# Designing a minibinder against a CinA C-terminal domain-containing protein

Our target is a CinA C-terminal domain-containing protein from Actinomycetes.

Target sequence: MTPGPDAVEVVRLLRERGETIATAESLTGGLLCAALVDVPGASDVVVGGLVAYATQVKTDVLGVDPDLVTVRGTVDPDVAVAMAASVHHLLGSDWGVSTTGVAGPGPSEGKSAGTVHVGIDGPGSREVSVPLALSGDRDEVRAATVAAALSHLVARLDPESRESHPSPSR

Starting binder: MLSERARKIVDRIVERVIEKRGEEEPEVEYLPASEEYGPYKDGDFMLLIIIFPNKKIPVKIYVNLR

Here is the predicted structure of the unmutated complex.
């Protein structure tokens, strides 16, 4: 299997920065971590990944606020951020990236298939959630989520994409 | 076989679960990462399966052995 160009770029940028990454994955079930691991040299930067498919894993292991989950469900931008922030602490990496959403078929938590949030947290960077509205079947939504997560990681790691001066905002 | 990194990760997760839920220490299984246990083929990774006594829901964690 040939690694995708964005996965190669994420690994390259992390190696240049001397930084590491961990994943927390719900709907993608480990596919994001695997996409990174496929890259030669990934073992220098990928610490690991946690599959948090069950809600209970999100609240009890990753520390997502149970009240938030009760009100908003697990497919939520704040849940994605919390998952990303927690996973890099737990696994001991510099960056965390998370995926949560509805792969389908059919809706979940009152949200249509293709509703996805990607969380990213890392050093010198404001945590972010990236909302996605994806089309396709379950496999296509999961694959598109991986692709989007990698693309946004490149954007956050690339010095050219960060020409503005990152700082704590709000 | 368990690296220092994997041990620290297990300790942190177990501590959080015990504090958060007030439960007994979970079981931890250590398996090679492979297509049998996830989307991984092989490599420098290990699969940790943490089984909580009262919930029976496994948590899958892929951990770099380096």
């Amino acid at each position: 299997m040939t690694p995708g160009p964005d996965a190669v770029e994420v690994v390259r940028l992390l190696r240049e920065r001397g930084e590491t990454i961990a994943t927390a994955e719900s709907l993608t079930g480990g596919l994001l971590c695997a996409a990174l691991v496929d890259v030669p040299g990934a073992s220098d930067v990928v610490v690991g990944g946690l599959v948090a498919y069950a809600t209970q894993v999100k609240t009890d292991v990753l520390g997502v606020d149970p009240d938030l989950v009760t009100v908003r469900g697990t497919v939520d931008p704040d849940v994605a951020v919390a998952m990303a922030a927690s996973v890099h602490h737990l696994l001991g990496s510099d960056w965390g990236v998370s995926t949560t959403g509805v792969a389908g078929p059919g809706p979940s938590e009152g949200k249509s298939a293709g509703t996805v949030h990607v969380g990213i947290d890392g050093p010198g960077s404001r945590e972010v959630s990236v909302p996605l509205a994806l089309s396709g079947d379950r496999d296509e939504v999961r694959a598109a989520t991986v692709a989007a997560a990698l693309s946004h990681l490149v954007a956050r790691l690339d010095p050219e994409s960060r020409e503005s001066h990152p700082s704590p905002s709000r | 076989m368990l690296s220092e990194r994997a041990r620290k990760i297990v300790d942190r997760i177990v501590e959080r679960v015990i504090e958060k839920r007030g439960e007994e220490e979970p079981e931890v299984e250590y398996l090679p990462a492979s297509e049998e246990y996830g989307p991984y083929k092989d490599g420098d990774f290990m699969l940790l399966i943490i089984i909580f006594p009262n919930k029976k829901i496994p948590v899958k964690i892929y951990v770099n052995l380096r």

Every structure and effect here is predicted, and nothing rests on a binding measurement.

## The binder's tail and loops

We begin with two changes to the binder, F52P and R66K. F52 lies against target V61, while R66, at the tail, hydrogen-bonds to target S43 and forms a salt bridge with target D44.

Predicted affinity rises, and this mutant becomes the running best. K66 keeps both polar interactions, whereas P52 has no lasting contact with the target. The contacts don't explain the gain, and we can't credit either change alone.

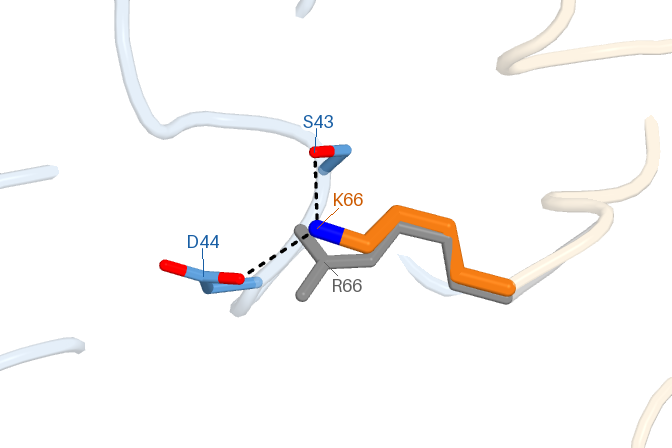
R66K is shown with the old side chain in gray, the new one in orange, and target S43 and D44 in blue. Each close-up shows one of several predicted models, with close polar atoms joined by dashes; a bond that most other predictions lack is treated as absent in the text.

On that background come Y40W and K56T. Y40 rests on target C33 and A34, and K56 only grazes target Q56 and D60.

The modelled interaction gets weaker. W40 touches target C33 and V37 but leaves A34, and the tail loses its hydrogen bond to target S43. Perhaps the larger ring fits this helix surface poorly, though T56 may also contribute.

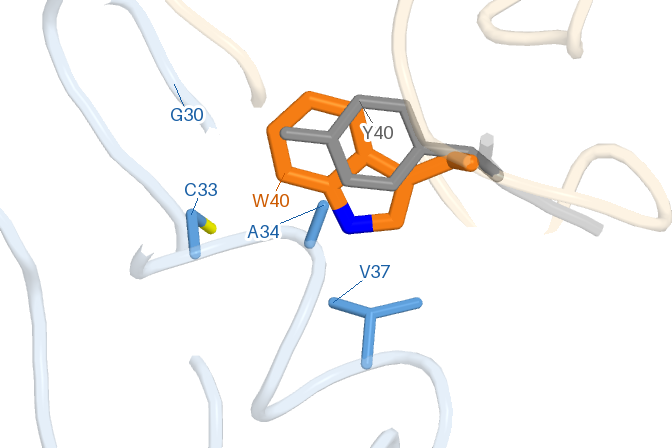
Y40W appears beside target G30, C33, A34 and V37.

Now consider K66E alone, replacing the lysine that pairs with target S43 and D44.

This is predicted to be strongly deleterious, and the binder no longer has a reliable placement. The likely reason is charge: glutamate would turn a salt bridge with target D44 into a repulsion.

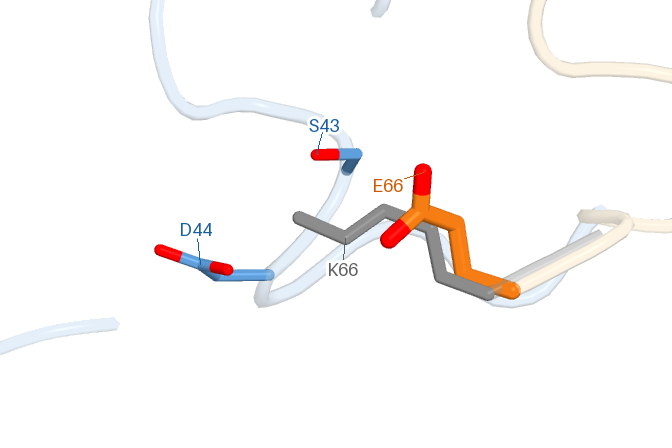
K66E is drawn with target S43 and D44.

## The binder's helix

Next we have R16Q with P39A. R16, on the helix, leans on target V61 and hydrogen-bonds to its backbone; P39, in a loop, touches target A34.

Predicted affinity falls sharply, leaving no trustworthy complex to inspect. Glutamine may be too short to replace arginine, or losing proline may loosen the loop.

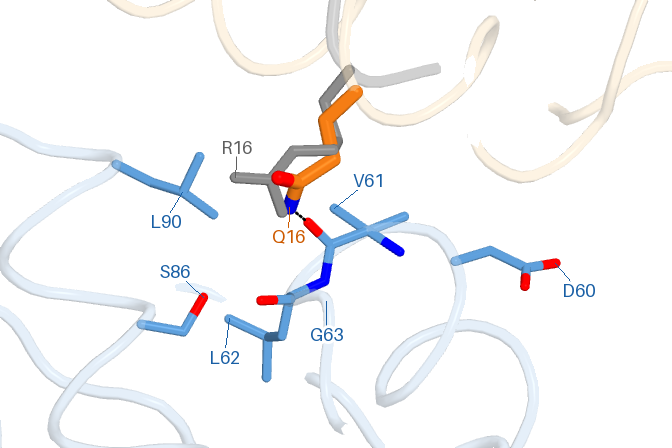
R16Q is shown among target residues including D60, V61, L62 and L90.

What about R16D with K20R? Again the arginine at target V61 is replaced, this time along with a lysine that rests against target D60.

The pair is expected to reduce affinity. Binder D16 merely brushes target H89, and binder R12 loses its hydrogen bond to target L90. R20 bonds to the backbone of target D60, but apparently that cannot offset a short, acidic side chain at binder position 16.

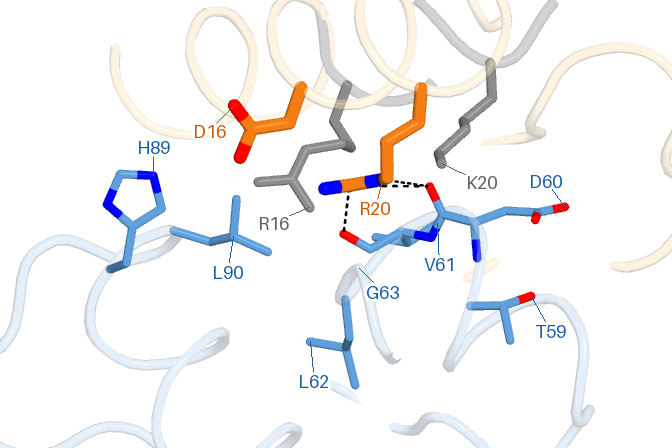
R16D and K20R appear with target residues including D60, V61, H89 and L90.

## The paired strands and their surroundings

The next mutant combines I57W and Y62T. I57 touches target A54. Y62 pairs with target G49, backbone to backbone, and also lies against target V51.

Together they are expected to hurt. Yet W57 adds contacts with target Q56 and V57, including a hydrogen bond to Q56, and T62 keeps the backbone pairing while trading target V51 for C33. These contacts offer no clear explanation.

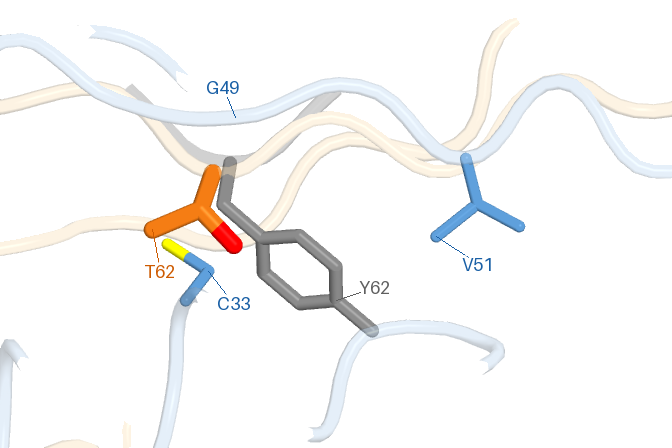
Y62T is drawn beside target C33, G49 and V51.

Y62S changes only that tyrosine, the partner of target G49 and V51.

The modelled interaction gets much weaker, with no dependable binding arrangement. Serine can make the same backbone bonds in principle, so the cause may be lost bulk or its lower preference for strands.

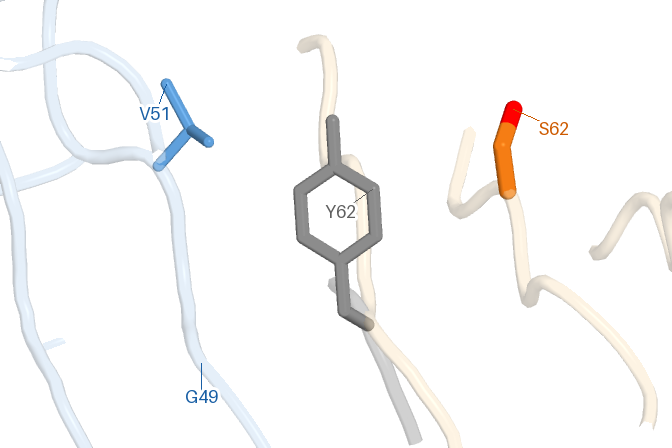
Y62S is laid onto the earlier design's pose, next to target G49 and V51.

With Y62L, leucine takes the same place opposite target G49 and V51.

Predicted affinity falls. The backbone pairing survives, but the contact with target V51 goes, and binder P39 and Y40 lose contact with target A34 and C33, respectively. Leucine costs less than serine, suggesting that hydrophobic bulk partly substitutes for the ring.

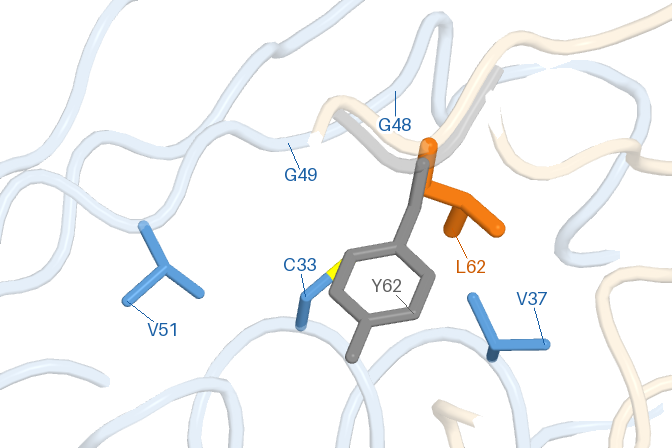
Y62L appears with target C33, V37, G48, G49 and V51.

Now R16Y joins Y62T, altering the helix contact with target V61 and the strand contact with target G49 and V51.

This combination is expected to reduce affinity greatly, and its placement is uncertain. Both positions have featured in earlier losses, so either change could contribute.

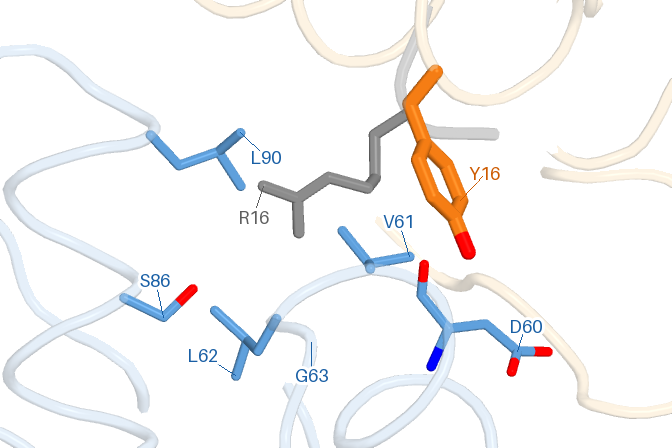
R16Y is overlaid on the earlier design's pose, near target residues including V61, L62 and L90.

Then come K20E and V59R. K20 sits against target D60, and V59 nestles against target L50 and V61.

The mutant is predicted to be highly deleterious, and no convincing complex emerges. Chemistry suggests two causes: an acid placed beside target D60, and a long, charged side chain pushed into a hydrophobic patch.

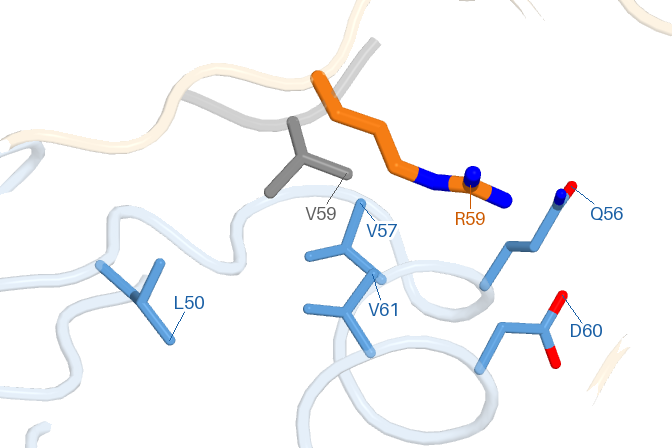
V59R is shown with target L50, Q56, V57, D60 and V61.

## Hydrophobic patches and their edges

Our next changes are F45Q and P58R. F45 covers target V37 and V46, while P58 just skims target V57.

Here the modelled interaction gets weaker. Neither new residue holds a stable contact, and the tail's hydrogen bond to target S43 disappears. Polar glutamine is probably a poor cover for two valines, although the proline's loss could matter too.

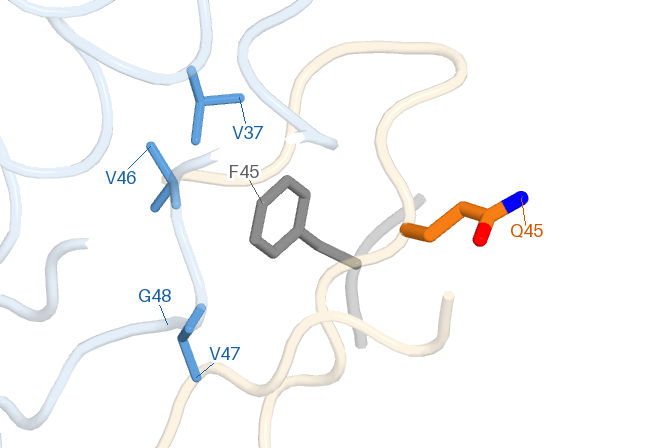
F45Q is drawn with target V37, V46, V47 and G48.

Take I13V together with K41E. I13 touches target L90, and K41 forms a salt bridge with target D38.

The result is predicted to be roughly neutral, so the running best stays. V13 still reaches target L90, while E41 has no steady partner. The salt bridge seems dispensable, unless the changes offset each other.

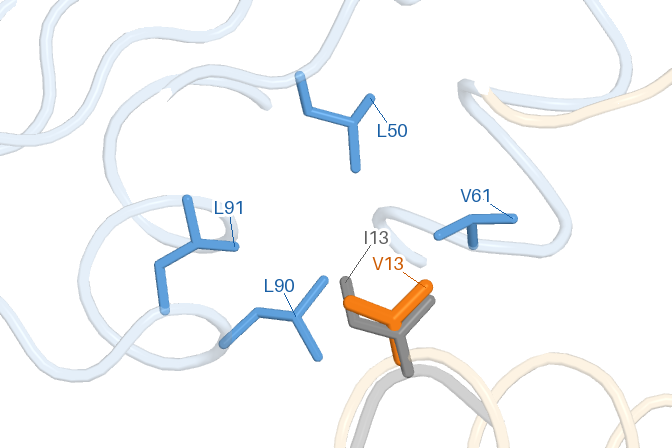
I13V appears among target L50, V61, L90 and L91.

Another mutant pairs K60V with K66Q. K60 lies against target V51 and pairs with its backbone; K66 engages target S43 and D44.

Predicted affinity falls steeply, and the binder cannot be placed with confidence. Losing the tail's positive charge would fit what we saw with K66E, but K60V may share the responsibility.

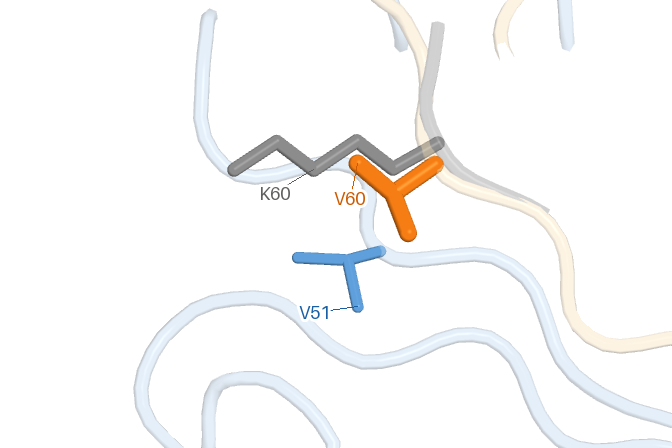
K60V is shown beside target V51.

I13F is a single change to the helix residue that meets target L90.

It is expected to hurt badly, with no reliable picture of the new contacts. Since valine appears tolerated here, the aromatic ring is probably too large for the space.

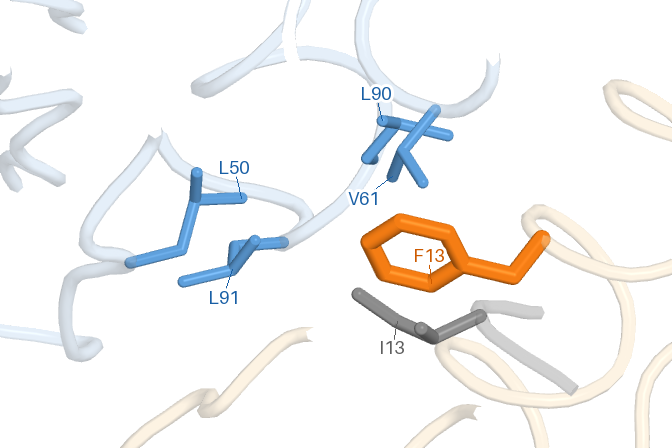
I13F is drawn among target L50, V61, L90 and L91.

Y40V, also a single change, replaces the loop tyrosine resting on target C33 and A34.

The modelled interaction gets much stronger, and we carry this mutant forward as the running best. V40 touches target C33, A34 and V37 together, and the binder's D44 gains a hydrogen bond to target S43. A compact hydrophobic side chain seems to fit this helix better than tyrosine or tryptophan. Notice that binder Y62 loses its contact with target V51, so that contact alone is unlikely to explain the preference for tyrosine there.

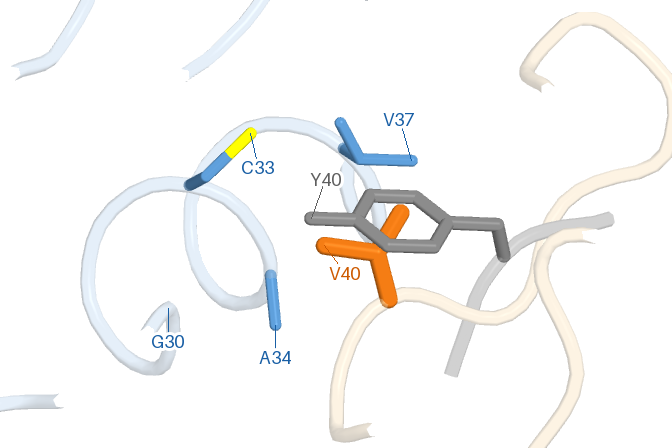
Y40V appears beside target G30, C33, A34 and V37.

To that design we add D42S and I61L. D42 lies against target V37, and I61 against target L50.

The pair is expected to enhance affinity and joins the running best. S42 only grazes target V37, L61 now meets target L91, and binder I13 picks up target V61. Better hydrophobic packing could be responsible, as could removing a charge beside a valine; this mutant doesn't separate them.

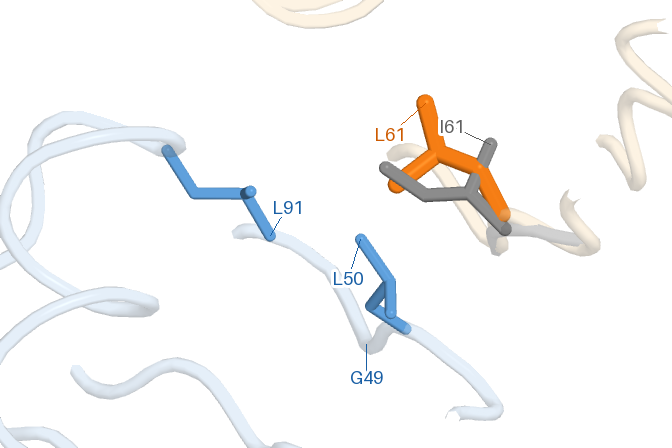
I61L is shown with target G49, L50 and L91.

## The whole interface

The best design overall carries Y40V, D42S, F52P, I61L and R66K, and its predicted affinity is far above that of the start.

Final binder: MLSERARKIVDRIVERVIEKRGEEEPEVEYLPASEEYGPVKSGDFMLLIIIPPNKKIPVKLYVNLK

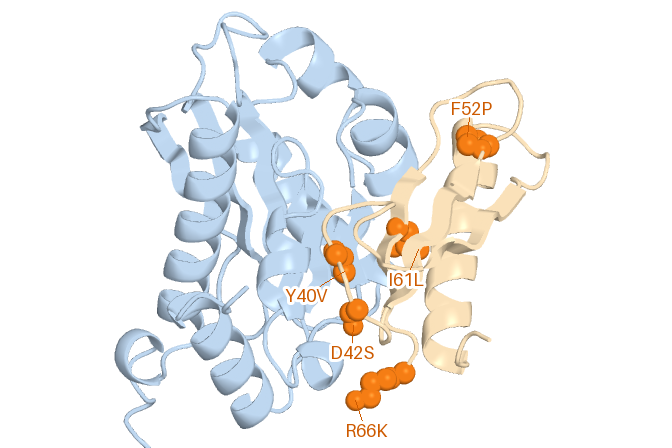
The whole final complex shows the target in pale blue and the binder in pale orange, with side chains that differ from the start as orange spheres.

So what does this target want? The predictions favor a binder strand whose K60, Y62 and N64 pair with the backbone of target V51, G49 and V47. At binder position 62, they prefer tyrosine to leucine and especially to serine.

Around that strand, they favor hydrophobic side chains of the right size. The clearest case is a small valine at binder position 40, against target C33, A34 and V37. The best model also keeps binder F45 over target V37 and V46, and sets the binder's aliphatic I9, I13, V59 and L61 against the patch formed by target L50, V61, L90 and L91.

At the edges, they favor positive side chains: binder K66 by target D44 and, on less direct evidence, binder R16 at the backbone of target V61 and binder K20 and R21 by target D60.

They argue against an acid at binder position 66 and large rings at 13 or 40. Paired changes also caution against replacing binder R16, putting an acid at 20, or bringing polar or charged side chains to 45 and 59.